A phenylalanine set in a loop between a methionine and a pair of glycines is the most distinctive residue of this site on the target, a bacterial TfoX/Sxy family protein. The binder is a helical minibinder of 68 residues.

Target sequence: MRVSSKFKGSRFKVSAQKAPSLVMNKKDESFKDFVLDQLRELDDIDARRMFGGFGLYRDETFFGIIHKDRVYFKIDDSTVGEYRKRRMRPFRPNAKQTLKSYYQVPLEVLEDTERLGEWAAQAISCQKKIRNSTRRNKL

Starting binder sequence: DDPEEKEFLVFSAYYGSKGKYSIDELYAMSNRQLARLLLRLAKEAGDPGVAEKFEEMLENIIKREAAQ

Predicted starting complex, target first:
């Protein structure tokens, strides 16, 4: 019961299913929904479908990746230590290549909504710092 | 090129092209080139929602570059 005393949870998962002309992987959708639920302490979190999985956004800030039942967050020098303590590694799309600024979120953090929210906020902050530095340098 | 935008475009292009390009090759492309590639791939895949997103990104990049 909210301000308007309405119970229309009509935004229940977009029931507007796309036509099945596209490959739909129910495991990927279920995991994405789980990750979004675990991020519920933050406002304005969205998972946008893309090639390779989902991009995680807060508002318009891209801060994470969901790929094959794993979550990766943006890091920088100030945040990467907690990932490395837990032996997390950078995202490797294949054996020879690495996206060095995204590290896997450990399962223990993913399953703890408070810690996941804190780590996500740090990832968002990393992107904002980079964006601000880029603007200043382009003057 | 916006570096946050570059990371998003490279990740999506790598998987959208099914590994036809290496990560290094994709990082060497401009954000405009990446967005154009992704728009084409999304249209070939028959995914209008993803195509619309990349079309919007491409238009924004073109506008930004024209204002320089």
């Amino acid at each position: 019961m909210r301000v308007s005393s309405k119970f229309k949870g009509s935004r229940f998962k977009v029931s507007a299913q796309k036509a099945p002309s596209l490959v739909m992987n129910k495991k990927d959708e279920s995991f994405k929904d789980f990750v979004l639920d675990q991020l519920r302490e933050l406002d304005d979190i969205d998972a946008r479908r893309m090639f390779g999985g989902f991009g995680l956004y807060r508002d318009e800030t891209f801060f994470g990746i969901i790929h094959k039942d794993r979550v990766y967050f943006k890091i920088d020098d100030s945040t990467v230590g907690e990932y490395r303590k837990r032996r997390m590694r950078p995202f490797r799309p294949n054996a020879k290549q690495t996206l060095k600024s995204y590290y896997q979120v450990p399962l223990e953090v993913l399953e703890d909504t408070e810690r996941l929210g804190e780590w996500a906020a740090q990832a968002i902050s990393c992107q904002k710092k980079i964006r601000n530095s880029t603007r200043r340098n382009k003057l | 090129d916006d570096p946050e935008e570059k990371e998003f475009l490279v990740f999506s292009a790598y998987y959208g092209s099914k590994g036809k390009y290496s990560i290094d090759e994709l990082y060497a492309m401009s954000n405009r080139q990446l967005a154009r590639l992704l728009l084409r791939l999304a249209k070939e895949a028959g995914d209008p929602g993803v195509a619309e997103k990349f079309e919007e990104m491409l238009e924004n990049i073109i506008k930004r570059e024209a204002a320089q």

All structures and effects described here come from computation, and none was measured in an experiment. Each mutant is built from and compared with the template, the best binder up to that point. Mutations always refer to the binder.

The first mutant, F11I with V50S, is favored by the calculation and becomes the template. The starting design has no reliable binding mode, whereas I11 in helix 1 now sits among target M50, F62, I65 and L99. S50 in helix 4 makes no lasting contact. A compact, branched side chain may fit this hydrophobic pocket better than a ring, although the two mutations are not tested separately.

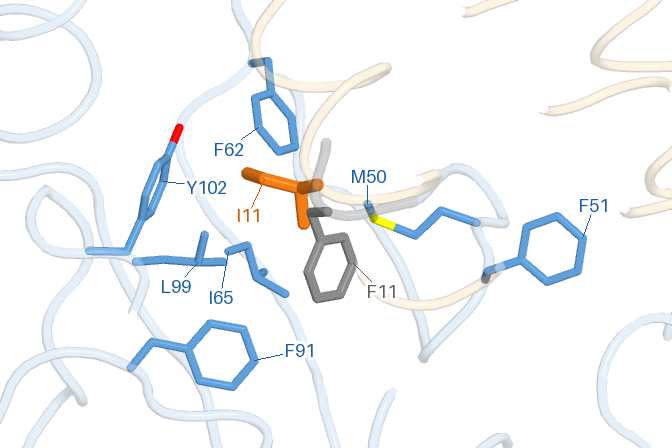
F11I beside target M50, F62, I65 and L99, with the old side chain gray, the new one orange and target residues blue. The close-ups each come from a single predicted structure, whose polar contacts are dashed; the description keeps to bonds found in a majority of the models.

The calculation disfavors the combination of E4Q, Y21K and L38G, which leaves the binder's placement uncertain. In the template, E4 forms a salt bridge with target R131, L38 in helix 3 rests on target F51, and loop residue Y21 has no regular partner. Either the lost charge or a helix-weakening glycine could be responsible.

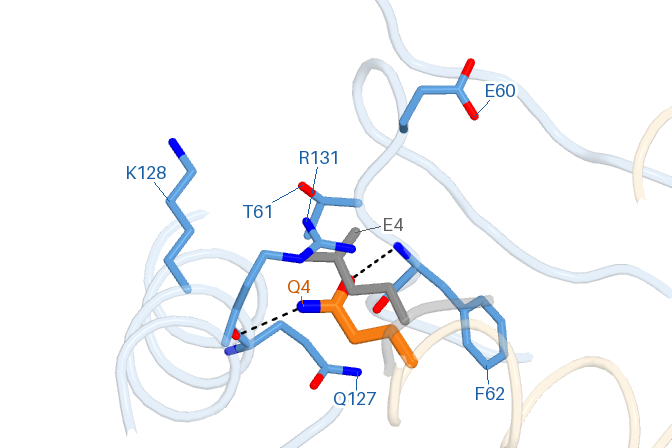
E4Q near target T61, Q127 and R131.

F8T with S50W is strongly disfavored, and no dependable complex is predicted. The F8 ring in helix 1 lies against target M50, Y57 and F62, a surface that threonine is probably too small to cover. Tryptophan also adds considerable bulk where serine made no contact.

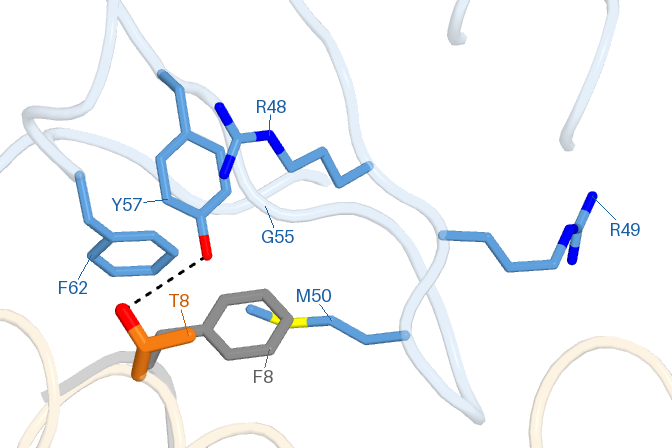
F8T near target M50, Y57 and F62.

Pairing E7K with F54L is also heavily disfavored, again without a defined binding mode. Template E7 forms a salt bridge with target K74 and hydrogen bonds with target Y102 and Q127, so lysine would bring like charges together. F54L simultaneously removes a helix 4 ring that meets target F51.

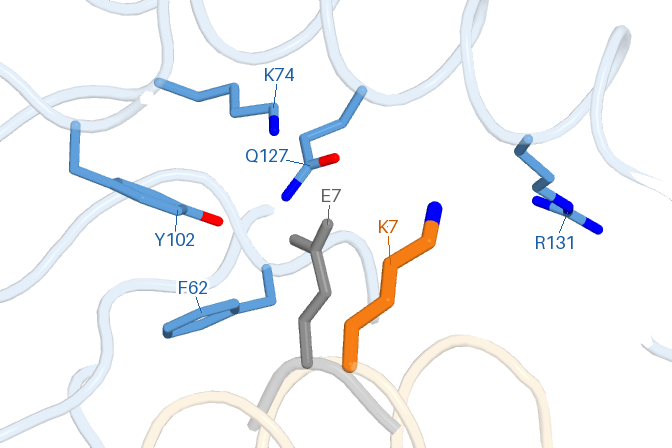
E7K near target K74, Y102 and Q127.

The Y15F and L38F mutant is disfavored. Y15 in helix 1 touches target F51, G52, H67, F91 and P93, and L38 touches target F51, but the mutant cannot be placed reliably. The larger residue at position 38 may crowd the interface, though an effect of the missing hydroxyl cannot be excluded.

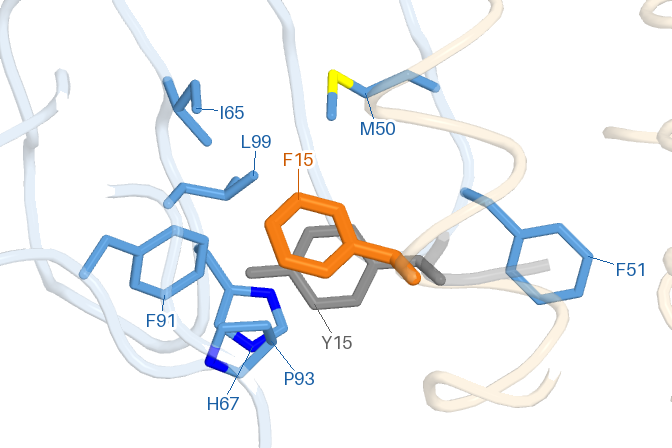
Y15F near target F51, H67, F91 and P93.

Y15L with Y27F is strongly favored by the calculation, and both mutations are carried forward. L15 retains target F51 and P93 from the tyrosine's wider set of neighbors. In helix 2, F27 reaches target N137 and L139, where Y27 had no consistent partner. Binder E7 also gains target L139, and binder F8 gains target R48 and G55, while binder A42 leaves target F51. The less polar pair may let the binder seat more closely, but the credit cannot be divided.

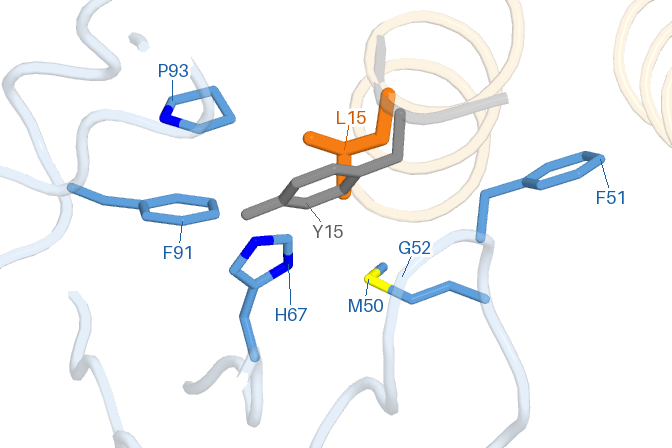
Y15L near target F51, H67, F91 and P93.

Against this new template, D2N, Y14F and L41I together are strongly disfavored. F14 in helix 1 adds target P93 and L99 to the tyrosine's contact with Q97, I41 stays on target F51, and N2 grazes target R131. Binder F8 loses target G55 and binder F54 loses target M50, but these small shifts do not readily explain so large a penalty.

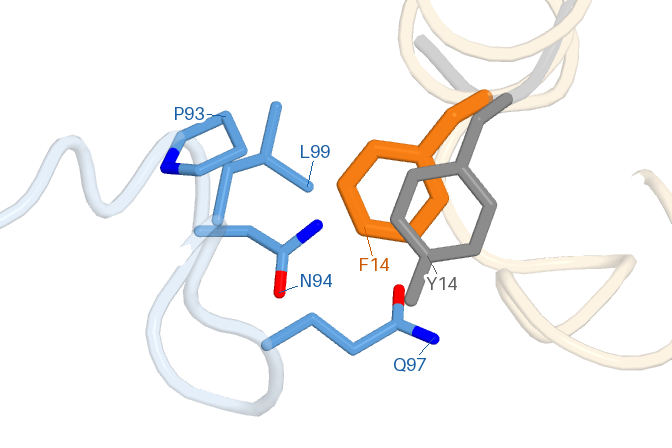
Y14F near target P93, Q97 and L99.

The helix 3 mutations L38A and A45K are likewise disfavored by a wide margin. A38 keeps only a trace of the leucine's contact with target F51, while K45 meets that ring in place of the alanine's faint contact with target L22. Binder S12 loses its hydrogen bond to the target F51 backbone, and binder K53 comes close to target R48. Extra positive charge near the target's arginines is a plausible cost.

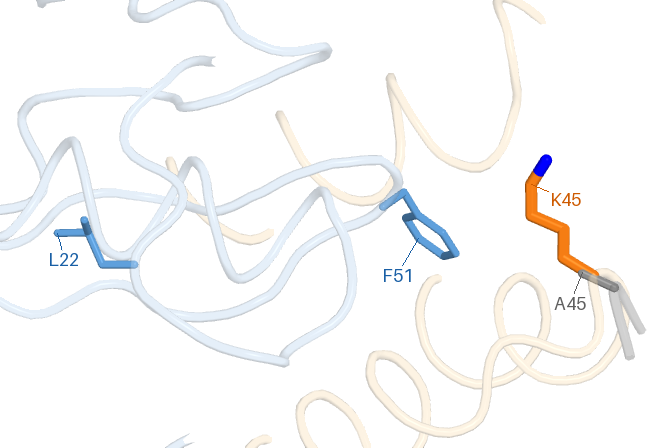
A45K near target L22 and F51.

The calculation strongly disfavors E7Q combined with I23L and M57E. Q7 preserves the hydrogen bonds to target Y102 and Q127 but loses the K74 salt bridge and the packing around it. L23 in helix 2 adds target L99 to its contact with L139, and position 57 in helix 4 remains peripheral. Hydrogen bonds alone may be insufficient at position 7, although the other mutations could contribute.

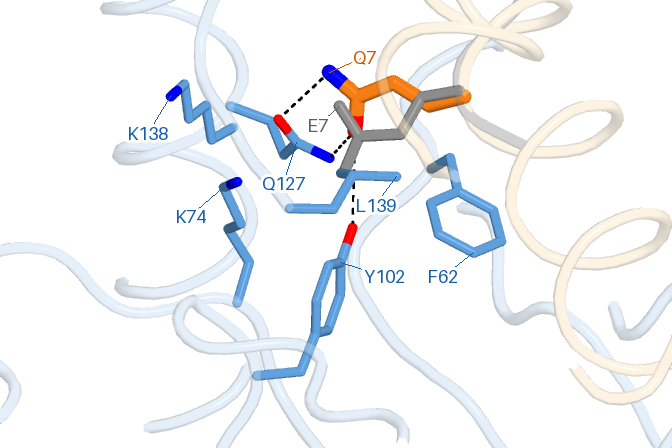
E7Q near target K74, Y102 and Q127.

Y14I with F54I is neither favored nor disfavored, and the template is retained. I14 trades target Q97 for P93, binder Y21 gains a backbone hydrogen bond to target Q97, and binder L15 adds target M50 and F91. I54, however, only brushes target F51, where the phenylalanine covered both M50 and F51. The gains and losses may cancel.

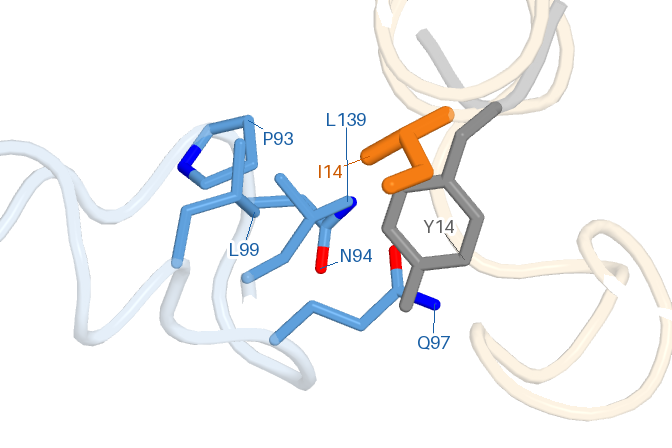
Y14I near target P93, Q97 and L99.

The mutant carrying I11S, L15Y and F27Y is strongly disfavored and has no reliable placement. Template I11 is surrounded by target M50, F62, I65, L99, Y102 and L139, a pocket that a small polar serine would leave unfilled. The two tyrosines restore the previous template, which did have a defined binding mode, so its disappearance points to I11S.

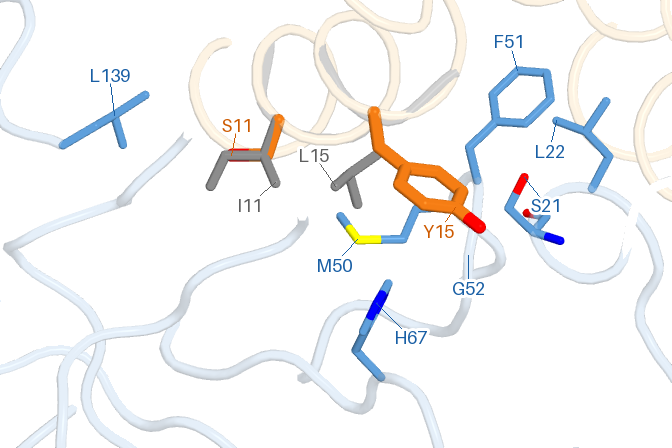
L15Y and I11S, laid onto the template's pose, with target M50, F51, H67 and L139.

I23F with K53Q is disfavored despite forming new contacts. F23 exchanges target L139 for P93, Q97, T98 and L99, with a backbone hydrogen bond to Q97. In helix 4, Q53 stays against target R49 and bonds to its backbone. Meanwhile, binder E7 and I11 both lose target L139, and I11 also loses target Y102, suggesting that peripheral gains come at the expense of the central pocket.

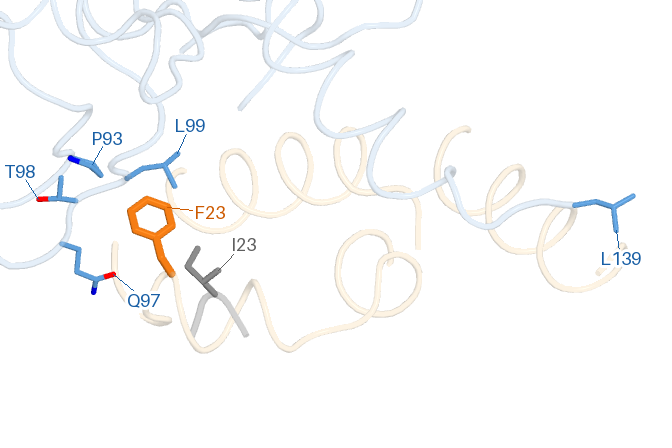
I23F near target P93, Q97, L99 and L139.

Introducing E7M and I11K is heavily disfavored, and the prediction no longer settles on a complex. Methionine cannot replace the salt bridge from binder E7 to target K74, and lysine would bury a charge in the hydrophobic pocket that I11 occupies. Either could account for the result.

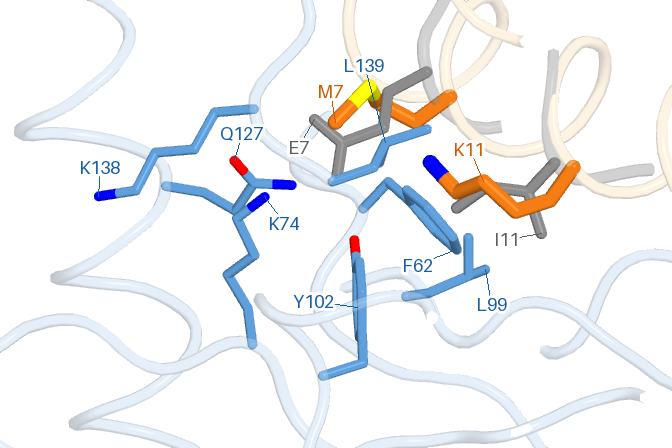
I11K and E7M, laid onto the template's pose, with target F62, K74, L99 and Y102.

In helix 2, D24N with F27N is strongly disfavored by the calculation. Position 24 has no persistent partner before or after, whereas N27 gives up the phenylalanine's contacts with target N137 and L139. Loss of this nonpolar cover is the likelier cause, though removal of a negative charge may also matter.

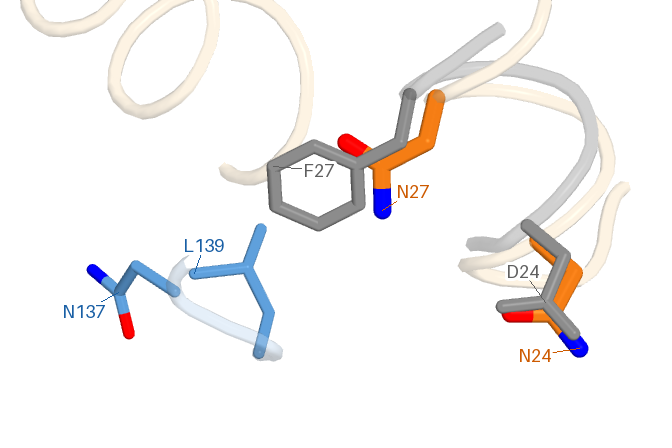
F27N and D24N with target N137 and L139.

E7D with G16A is also disfavored by a large margin. D7 keeps the salt bridge to target K74 and the hydrogen bonds to Y102 and Q127, and A16 in helix 1 touches target F51 more fully than glycine does. The binder shifts, however: positions 7 and 11 lose target L139, and binder F8 loses target R48 and G55. The shorter acid or the added methyl group may displace the helix.

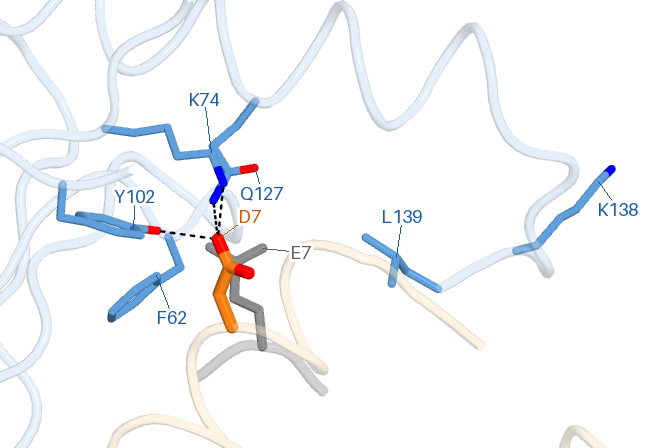
E7D near target K74, Y102 and Q127.

The calculation favors Y14L combined with L38A and S50L, and this mutant becomes the template. L50 lies across target R49, M50 and F51, where serine only skimmed R49. L14 moves from target Q97 to P93, and binder Y21 gains a backbone hydrogen bond to target Q97. A38 largely withdraws from target F51 and binder S12 and L15 lose contacts with it, while binder A42 gains one. The new packing of L50 is a plausible source of the improvement, though it is not isolated. The tolerance of A38 here also suggests that A45K contributed to the earlier penalty.

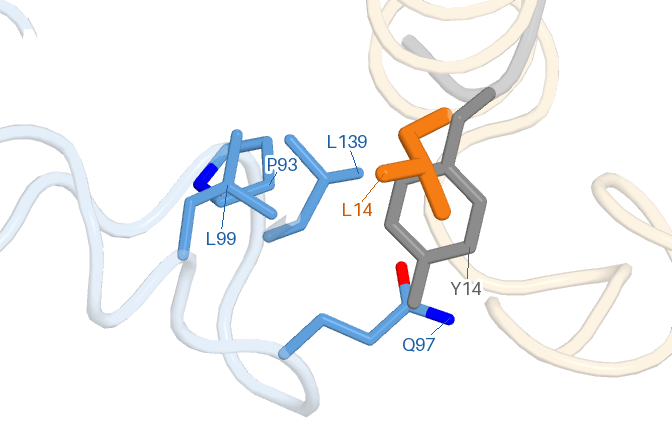
Y14L near target P93, Q97 and L99.

This mutant is the best design overall. It differs from the start by F11I, Y14L, Y15L, Y27F, L38A and V50L, is strongly favored over it, and has a confidently predicted interface.

Final binder sequence: DDPEEKEFLVISALLGSKGKYSIDELFAMSNRQLARLALRLAKEAGDPGLAEKFEEMLENIIKREAAQ

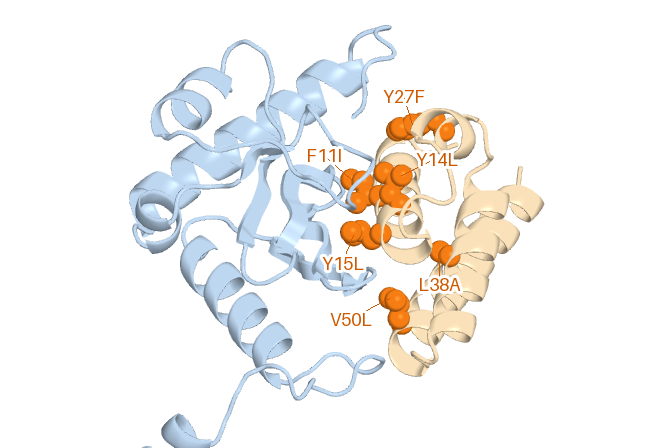
The final complex, with the target pale blue, the binder pale orange and the side chains that differ from the start shown as orange spheres.

For this target, the predictions favor an interface carried by binder helix 1. Position 11 calls for a branched hydrophobic residue, here isoleucine, in the pocket of target M50, F62, I65, L99, Y102 and L139, and position 8 for an aromatic ring against target M50, Y57 and F62. Glutamates at positions 4 and 7 complement target R131 and K74, with E7 also hydrogen bonding to target Q127. Around this center, the favored design places leucines at positions 14 and 15 by target P93 and phenylalanine at position 27 on target L139. Binder L41, A42, L50 and F54 enclose target F51, and binder D47 pairs with target R49.

Because the mutations are tested in groups, the features to avoid are largely inferred. They include polar or charged residues at position 11, small polar residues at positions 8 and 27, any tested replacement of E7, added positive charge near target R48 and R49, and peripheral bulk that draws target L139 away from the central pocket.